A surface made mostly of loops poses a mixed chemical problem. It presents charged side chains, exposed backbone groups and hydrophobic patches close together, and a binder must accommodate whichever of them it covers. The site considered here, on a bacterial mRNA interferase, is of this kind, with a few strand residues among the loops. The binder is a helical miniprotein of 89 residues. All structures are computed, and every effect on binding is a judgment from a predicted interface rather than a measurement.

Target sequence: MRRGEVWTLRDGGYASKARPVVVVQDESVAEFDSVILCLLTSYDSDGMPTRVKISPSGDNGLFKTSYVMADKIISVDKALLGERIGVLDDEDMELVGRSLAMILGLS

Starting binder sequence: SDDEEELKESLRRQLEAVEELLEEIKKGASKETILKIFEEHAEELYGNRGAVKVYWKLKEGKGSDEELLKEAEKRLEEIKKELEEELAQ

In the starting model, the binder's first helix lies against target A15 and S16, while its second and third helices meet the target around P20 and the loop residues from P56 to F63. Each mutant is compared with the parent sequence, meaning the best design up to that point.

Following the edit of E to I at position 9, the complex is predicted to be about equally stable. This residue, on the binder's first helix, rests against target S16 as either glutamate or isoleucine. A small polar partner probably offers a hydrophobic side chain little to bury. The parent sequence is unchanged.

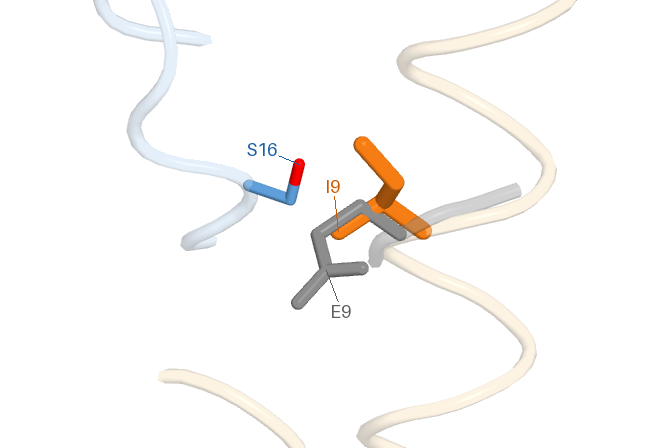
E to I at position 9 beside target S16, with the old side chain in gray, the new one in orange and the target in blue. Dashes in these pictures mark polar contacts in a single prediction; the discussion ignores those that don't recur across predictions.

As a result of Y to R at position 46, predicted affinity falls sharply. In the second helix, Y46 nestles among target P20, L62, F63 and I85 and hydrogen bonds to the F63 backbone. The arginine mutant cannot be placed reliably on the target, plausibly because a flexible, charged chain is a poor match for this hydrophobic pocket. Tyrosine stays.

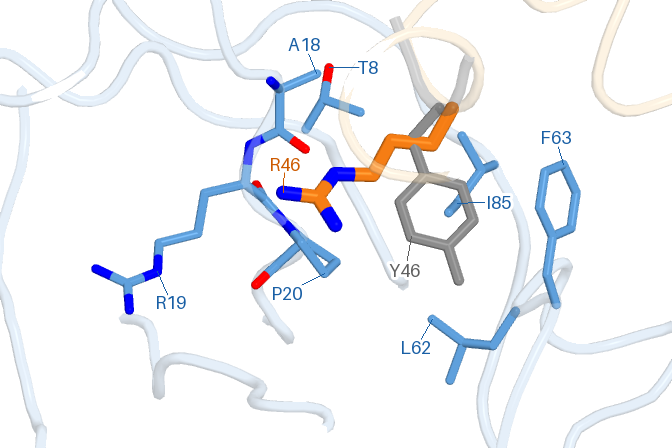
Y to R at position 46, overlaid on the earlier design's pose, with target P20, L62, F63 and I85.

According to the prediction, the mutant with E to D at position 39 binds far worse than the parent sequence. E39, also in the second helix, only grazes target F63 and K64, yet with aspartate the binding arrangement becomes uncertain. Such slight contacts do not explain the loss, although aspartate's weaker tendency to form helices may contribute. The edit is discarded.

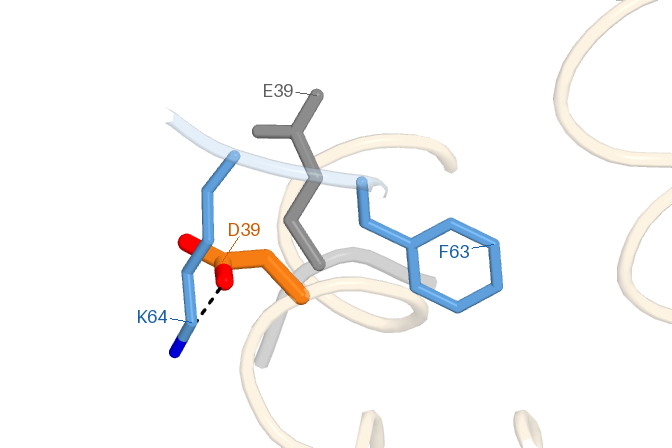
E to D at position 39, with target F63 and K64.

With G to S at position 47, the modelled complex is less stable. Both residues make only glancing contact with target T8, A18 and E83, so the contacts give no clear cause. There may be little room for a side chain at this point on the second helix. Glycine is retained.

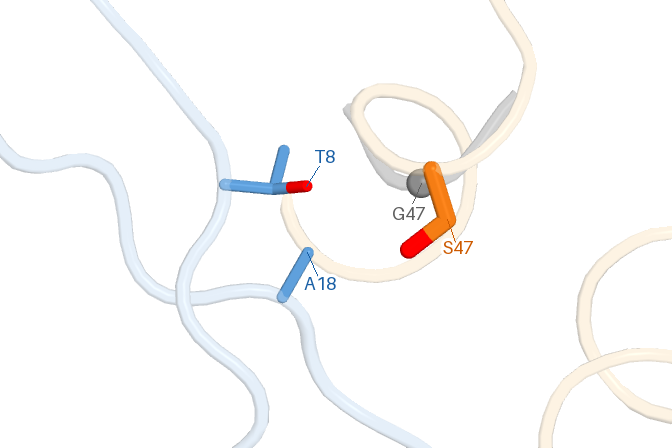
G to S at position 47, with target T8 and A18.

Changing R to S at position 49 increases predicted affinity. In the third helix, the binder's arginine sits near target R84, placing like charges together. Serine removes that pairing, fits against target E83 and forms hydrogen bonds with it, including through backbone. Relief of repulsion and the new bonds probably both help. This mutant becomes the parent sequence.

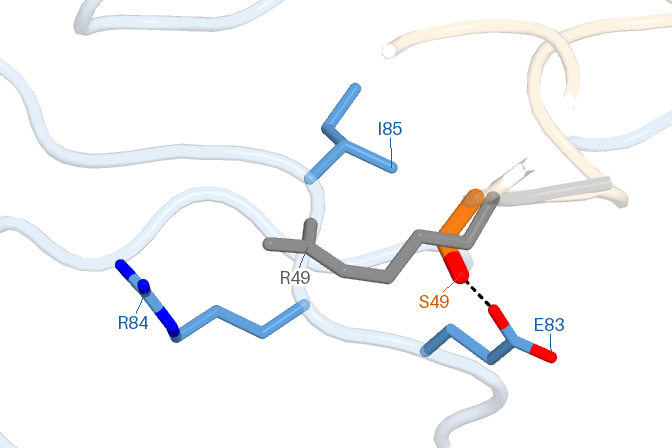
R to S at position 49, with target E83, R84 and I85.

The mutant with F to H at position 38 is expected to bind far worse than its parent. From the second helix, F38 leans on target F63, and histidine still reaches that ring. The contact survives, so the difference may lie in its quality: a smaller, more polar ring buries hydrophobic surface less effectively. Phenylalanine is kept.

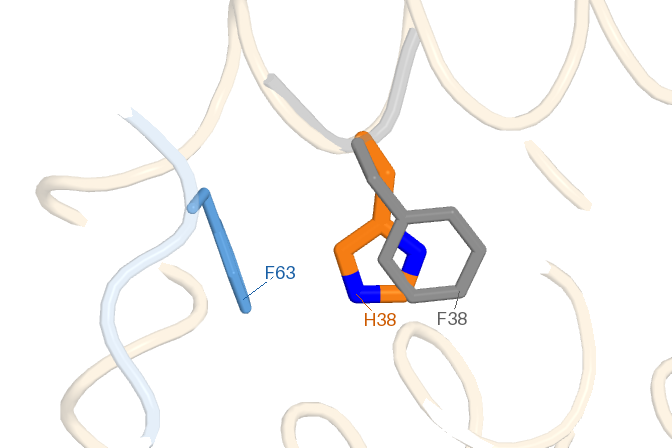
F to H at position 38, with target F63.

When E to I at position 9 is made in the new parent sequence, the computed stability of the complex is again about the same. Here the glutamate has no persistent partner, whereas isoleucine touches target S16. Adding a contact at this edge evidently need not improve the prediction, and the edit is not adopted.

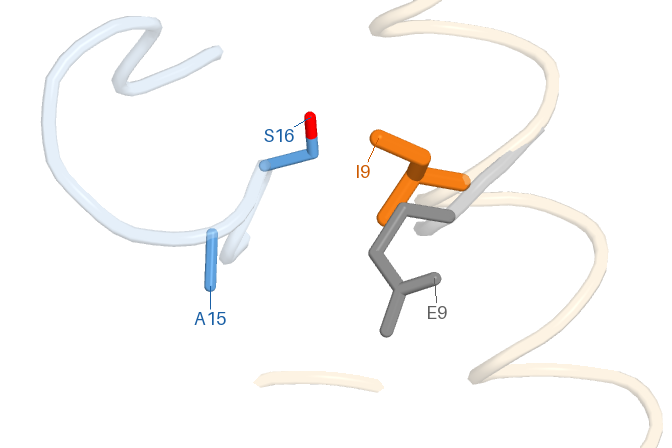
E to I at position 9, with target A15 and S16.

After S to T at position 64, predicted affinity holds. This residue lies in a binder loop, and neither side chain makes lasting contact with the target. A conservative exchange away from the interface has little to act on, and the parent sequence stands.

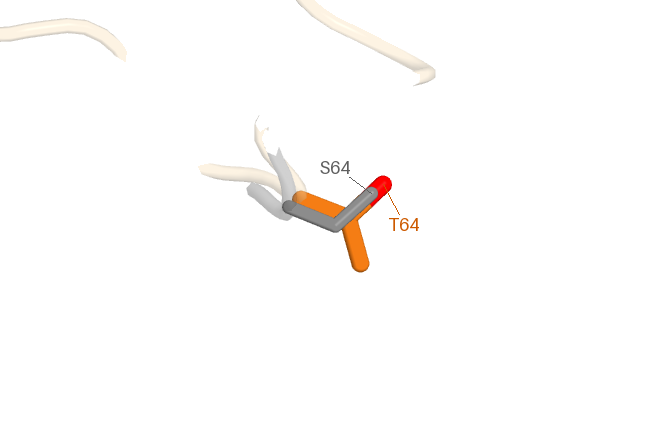
S to T at binder position 64, with no target residue close enough to be drawn.

In the prediction, the mutant with R to S at position 13 binds much as its parent does. Arginine and serine both lie against target S16 from the first helix, which suggests that neither length nor positive charge is needed here. The parent keeps its arginine.

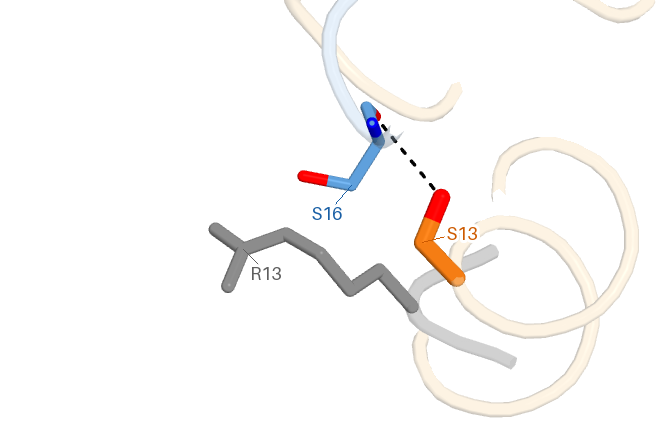
R to S at position 13, with target S16.

Following the paired edits F to V at position 38 and Y to I at position 46, the complex is predicted to be far less stable. The original rings both meet target F63, and Y46 also fills the hydrophobic pocket and bonds to target backbone. The mutant has no dependable placement. Both replacements are hydrophobic, so nonpolar character alone seems insufficient, but the loss cannot be assigned to either edit. Neither is kept.

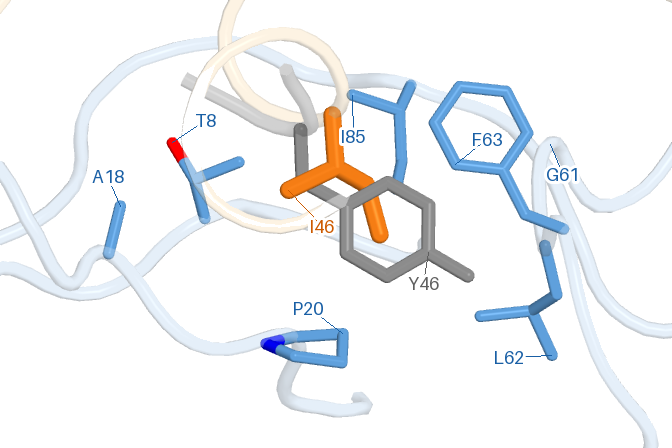
Y to I at position 46 in the double mutant, with target P20, L62, F63 and I85.

As a result of E to Y at position 43, computed affinity increases. In the second helix, E43 forms a salt bridge with target K17 and a backbone-to-backbone hydrogen bond with target A18. Tyrosine preserves the backbone bond, still lies along K17, extends to target P20 and hydrogen bonds to target S42. Meanwhile, the binder's E44 takes over the salt bridge. The gain probably comes from covering more surface without giving up the charge pair. This mutant is the new parent sequence.

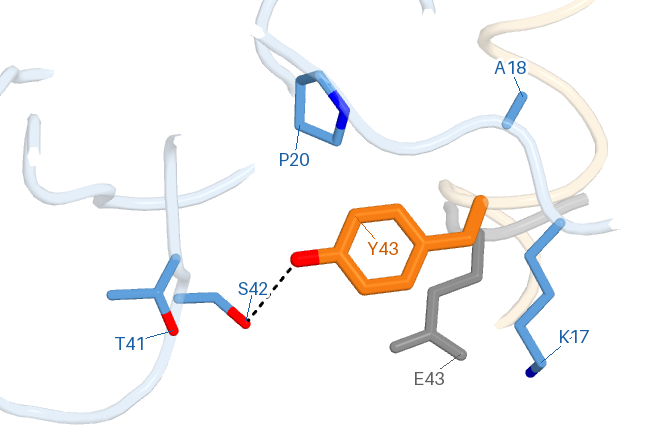
E to Y at position 43, with target K17, A18, P20 and S42.

The mutant with W to F at position 56 is predicted to bind far worse than this parent. From the third helix, W56 spreads across target P56, S57, G58, G61 and L62 and hydrogen bonds to the backbone of S57 and L62. Phenylalanine is smaller and has no side-chain donor, which may be why the model finds no settled arrangement for the complex. Tryptophan remains.

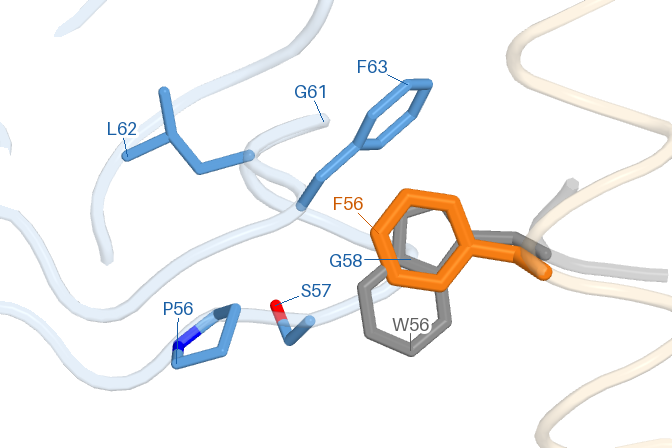
W to F at position 56, with target P56, S57, G58, G61 and L62.

With R to A at position 13 and A to M at position 42 together, the modelled complex is more stable. R13 only brushes target A15 in the parent, while alanine settles against target S16. On the second helix, methionine keeps alanine's contact with target F63 and also reaches target K64. Elsewhere, binder E6 gains contact with target A15, and binder L45 loses contact with target F63. Fuller coverage by methionine is a plausible benefit, but no mutant separates the edits. Both pass into the parent sequence.

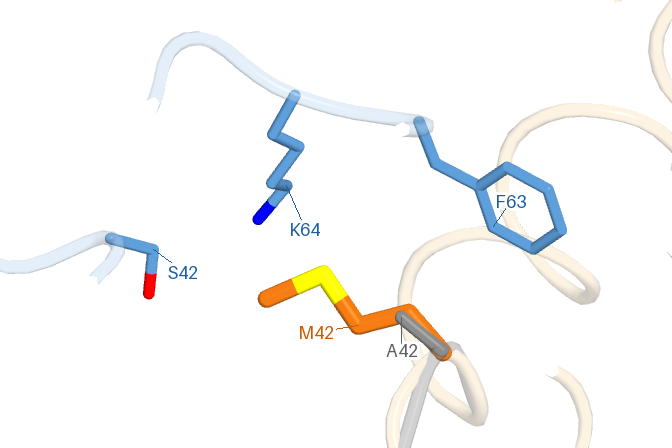
A to M at binder position 42 in the double mutant, with target S42, F63 and K64.

Changing Y to H at position 46 greatly decreases predicted affinity. Histidine is aromatic and can hydrogen bond, yet the mutant's position on the target is unresolved. Its shorter, more polar side chain probably cannot both fill the pocket of target P20, L62, F63 and I85 and reach the F63 backbone. The edit is rejected.

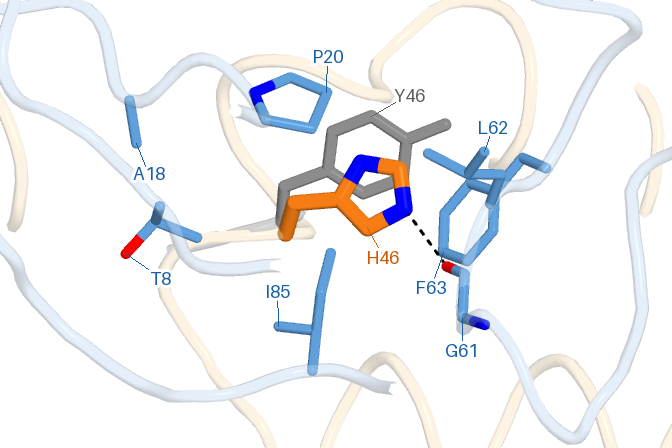
Y to H at position 46, with target P20, L62, F63 and I85.

According to the prediction, the mutant with Y to F at position 46 also binds far worse than the parent sequence. Only the hydroxyl is removed, but no trustworthy complex emerges. This points to the hydrogen bond with the target's F63 backbone as a key part of tyrosine's role. Read alongside the other replacements, it suggests that the pocket needs the ring and hydroxyl together, and Y46 stays.

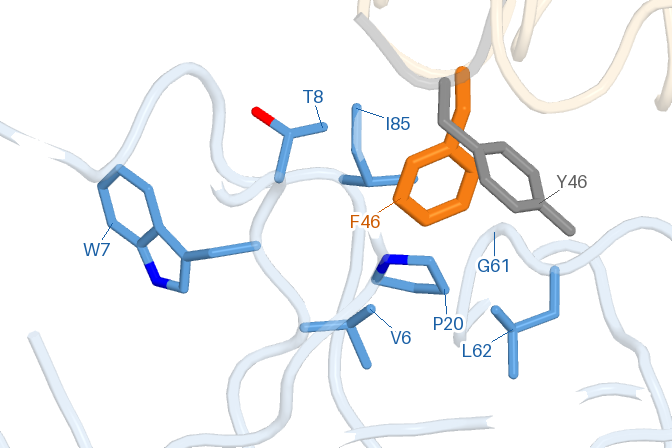
Y to F at position 46, with target P20, G61, L62 and I85.

Following S to Y at position 49, the predicted complex is far less stable. Serine sits close against target E83 and hydrogen bonds to it, whereas the tyrosine mutant cannot be positioned with certainty. Tyrosine also carries a hydroxyl, but on a long, bulky frame. Since serine fares better than arginine too, small size is likely to matter here. Serine is retained.

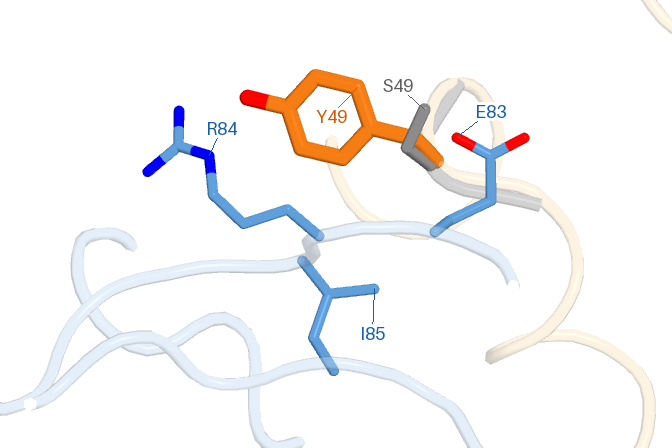
S to Y at position 49, with target E83, R84 and I85.

As a result of W to Y at position 56, expected affinity drops steeply. Unlike phenylalanine, tyrosine offers a hydrogen-bond donor, but the binding arrangement is again uncertain. The target loop from P56 to L62 appears to need the breadth of the indole ring, its particular bonding geometry, or both. The parent sequence is unchanged.

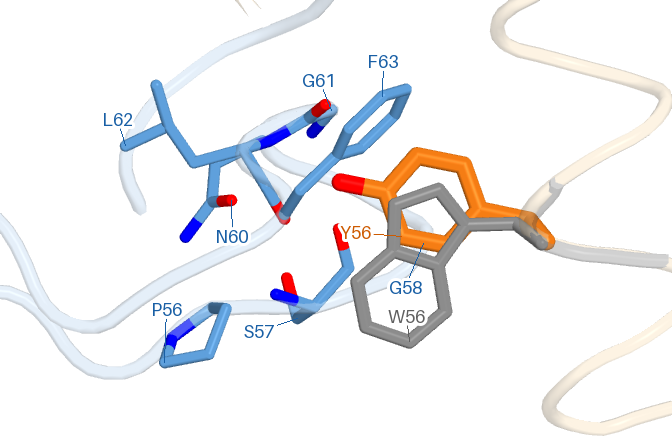
W to Y at position 56, overlaid on the earlier design's pose, with target P56, S57, G58, G61 and L62.

The mutant with Y to L at position 55 is computed to bind far worse than its parent. Y55, in the third helix, rests against target F63 and hydrogen bonds to its backbone. Leucine supplies neither a ring nor a hydroxyl, a likely reason that the mutant has no well-defined place on the target. The edit is dropped.

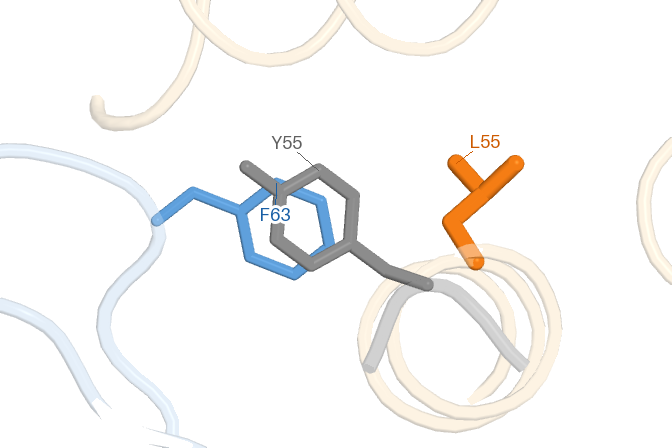
Y to L at position 55, with target F63.

With Y to M at position 55, the modelled complex is far less stable. Methionine still touches target F63, but the bond to its backbone is gone. Binder F38 also loses contact with target F63, and binder Y43 loses its hold on target P20 and S42. Y55 may therefore help seat the wider interface in a way that neither aliphatic replacement can. It is kept.

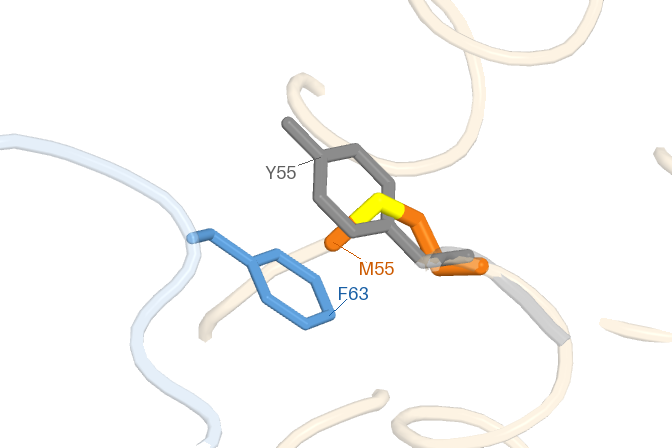
Y to M at position 55, with target F63.

The best design overall carries R to A at position 13, A to M at position 42, E to Y at position 43 and R to S at position 49. It is predicted to bind far better than the starting design, and its interface is modelled with confidence.

Final binder sequence: SDDEEELKESLRAQLEAVEELLEEIKKGASKETILKIFEEHMYELYGNSGAVKVYWKLKEGKGSDEELLKEAEKRLEEIKKELEEELAQ

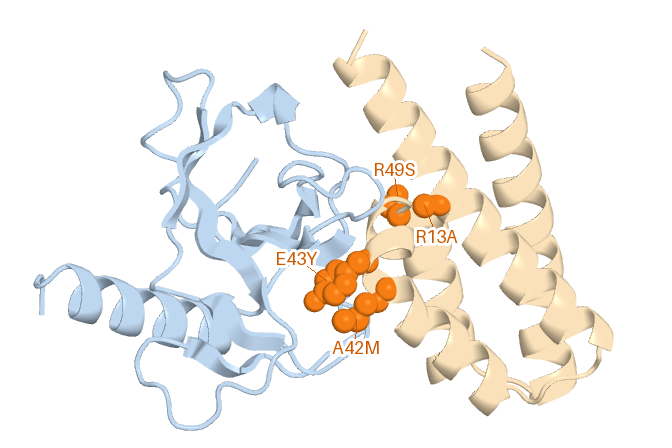
The whole final complex, with the target in pale blue, the binder in pale orange and the side chains that differ from the start as orange spheres.

For this target, the predictions favor an aromatic cluster around F63 that also hydrogen bonds to exposed loop backbone. On the binder, that means tyrosine at position 46 in the pocket of target P20, L62, F63 and I85, tyrosine at 55 and phenylalanine at 38 against target F63, and tryptophan at 56 across the loop from target P56 to L62. Even close chemical relatives are best avoided at these positions.

Around this core, the predictions favor tyrosine at binder position 43, with E44 pairing with target K17, and a small hydrogen-bonding residue at 49 beside target E83, avoiding bulk or a positive charge near target R84. Methionine at 42 is supported only in combination with alanine at 13. Glutamate at 39 and glycine at 47 are best preserved despite their slight contacts, while binder positions 9, 13 and 64 appear tolerant of the substitutions tried.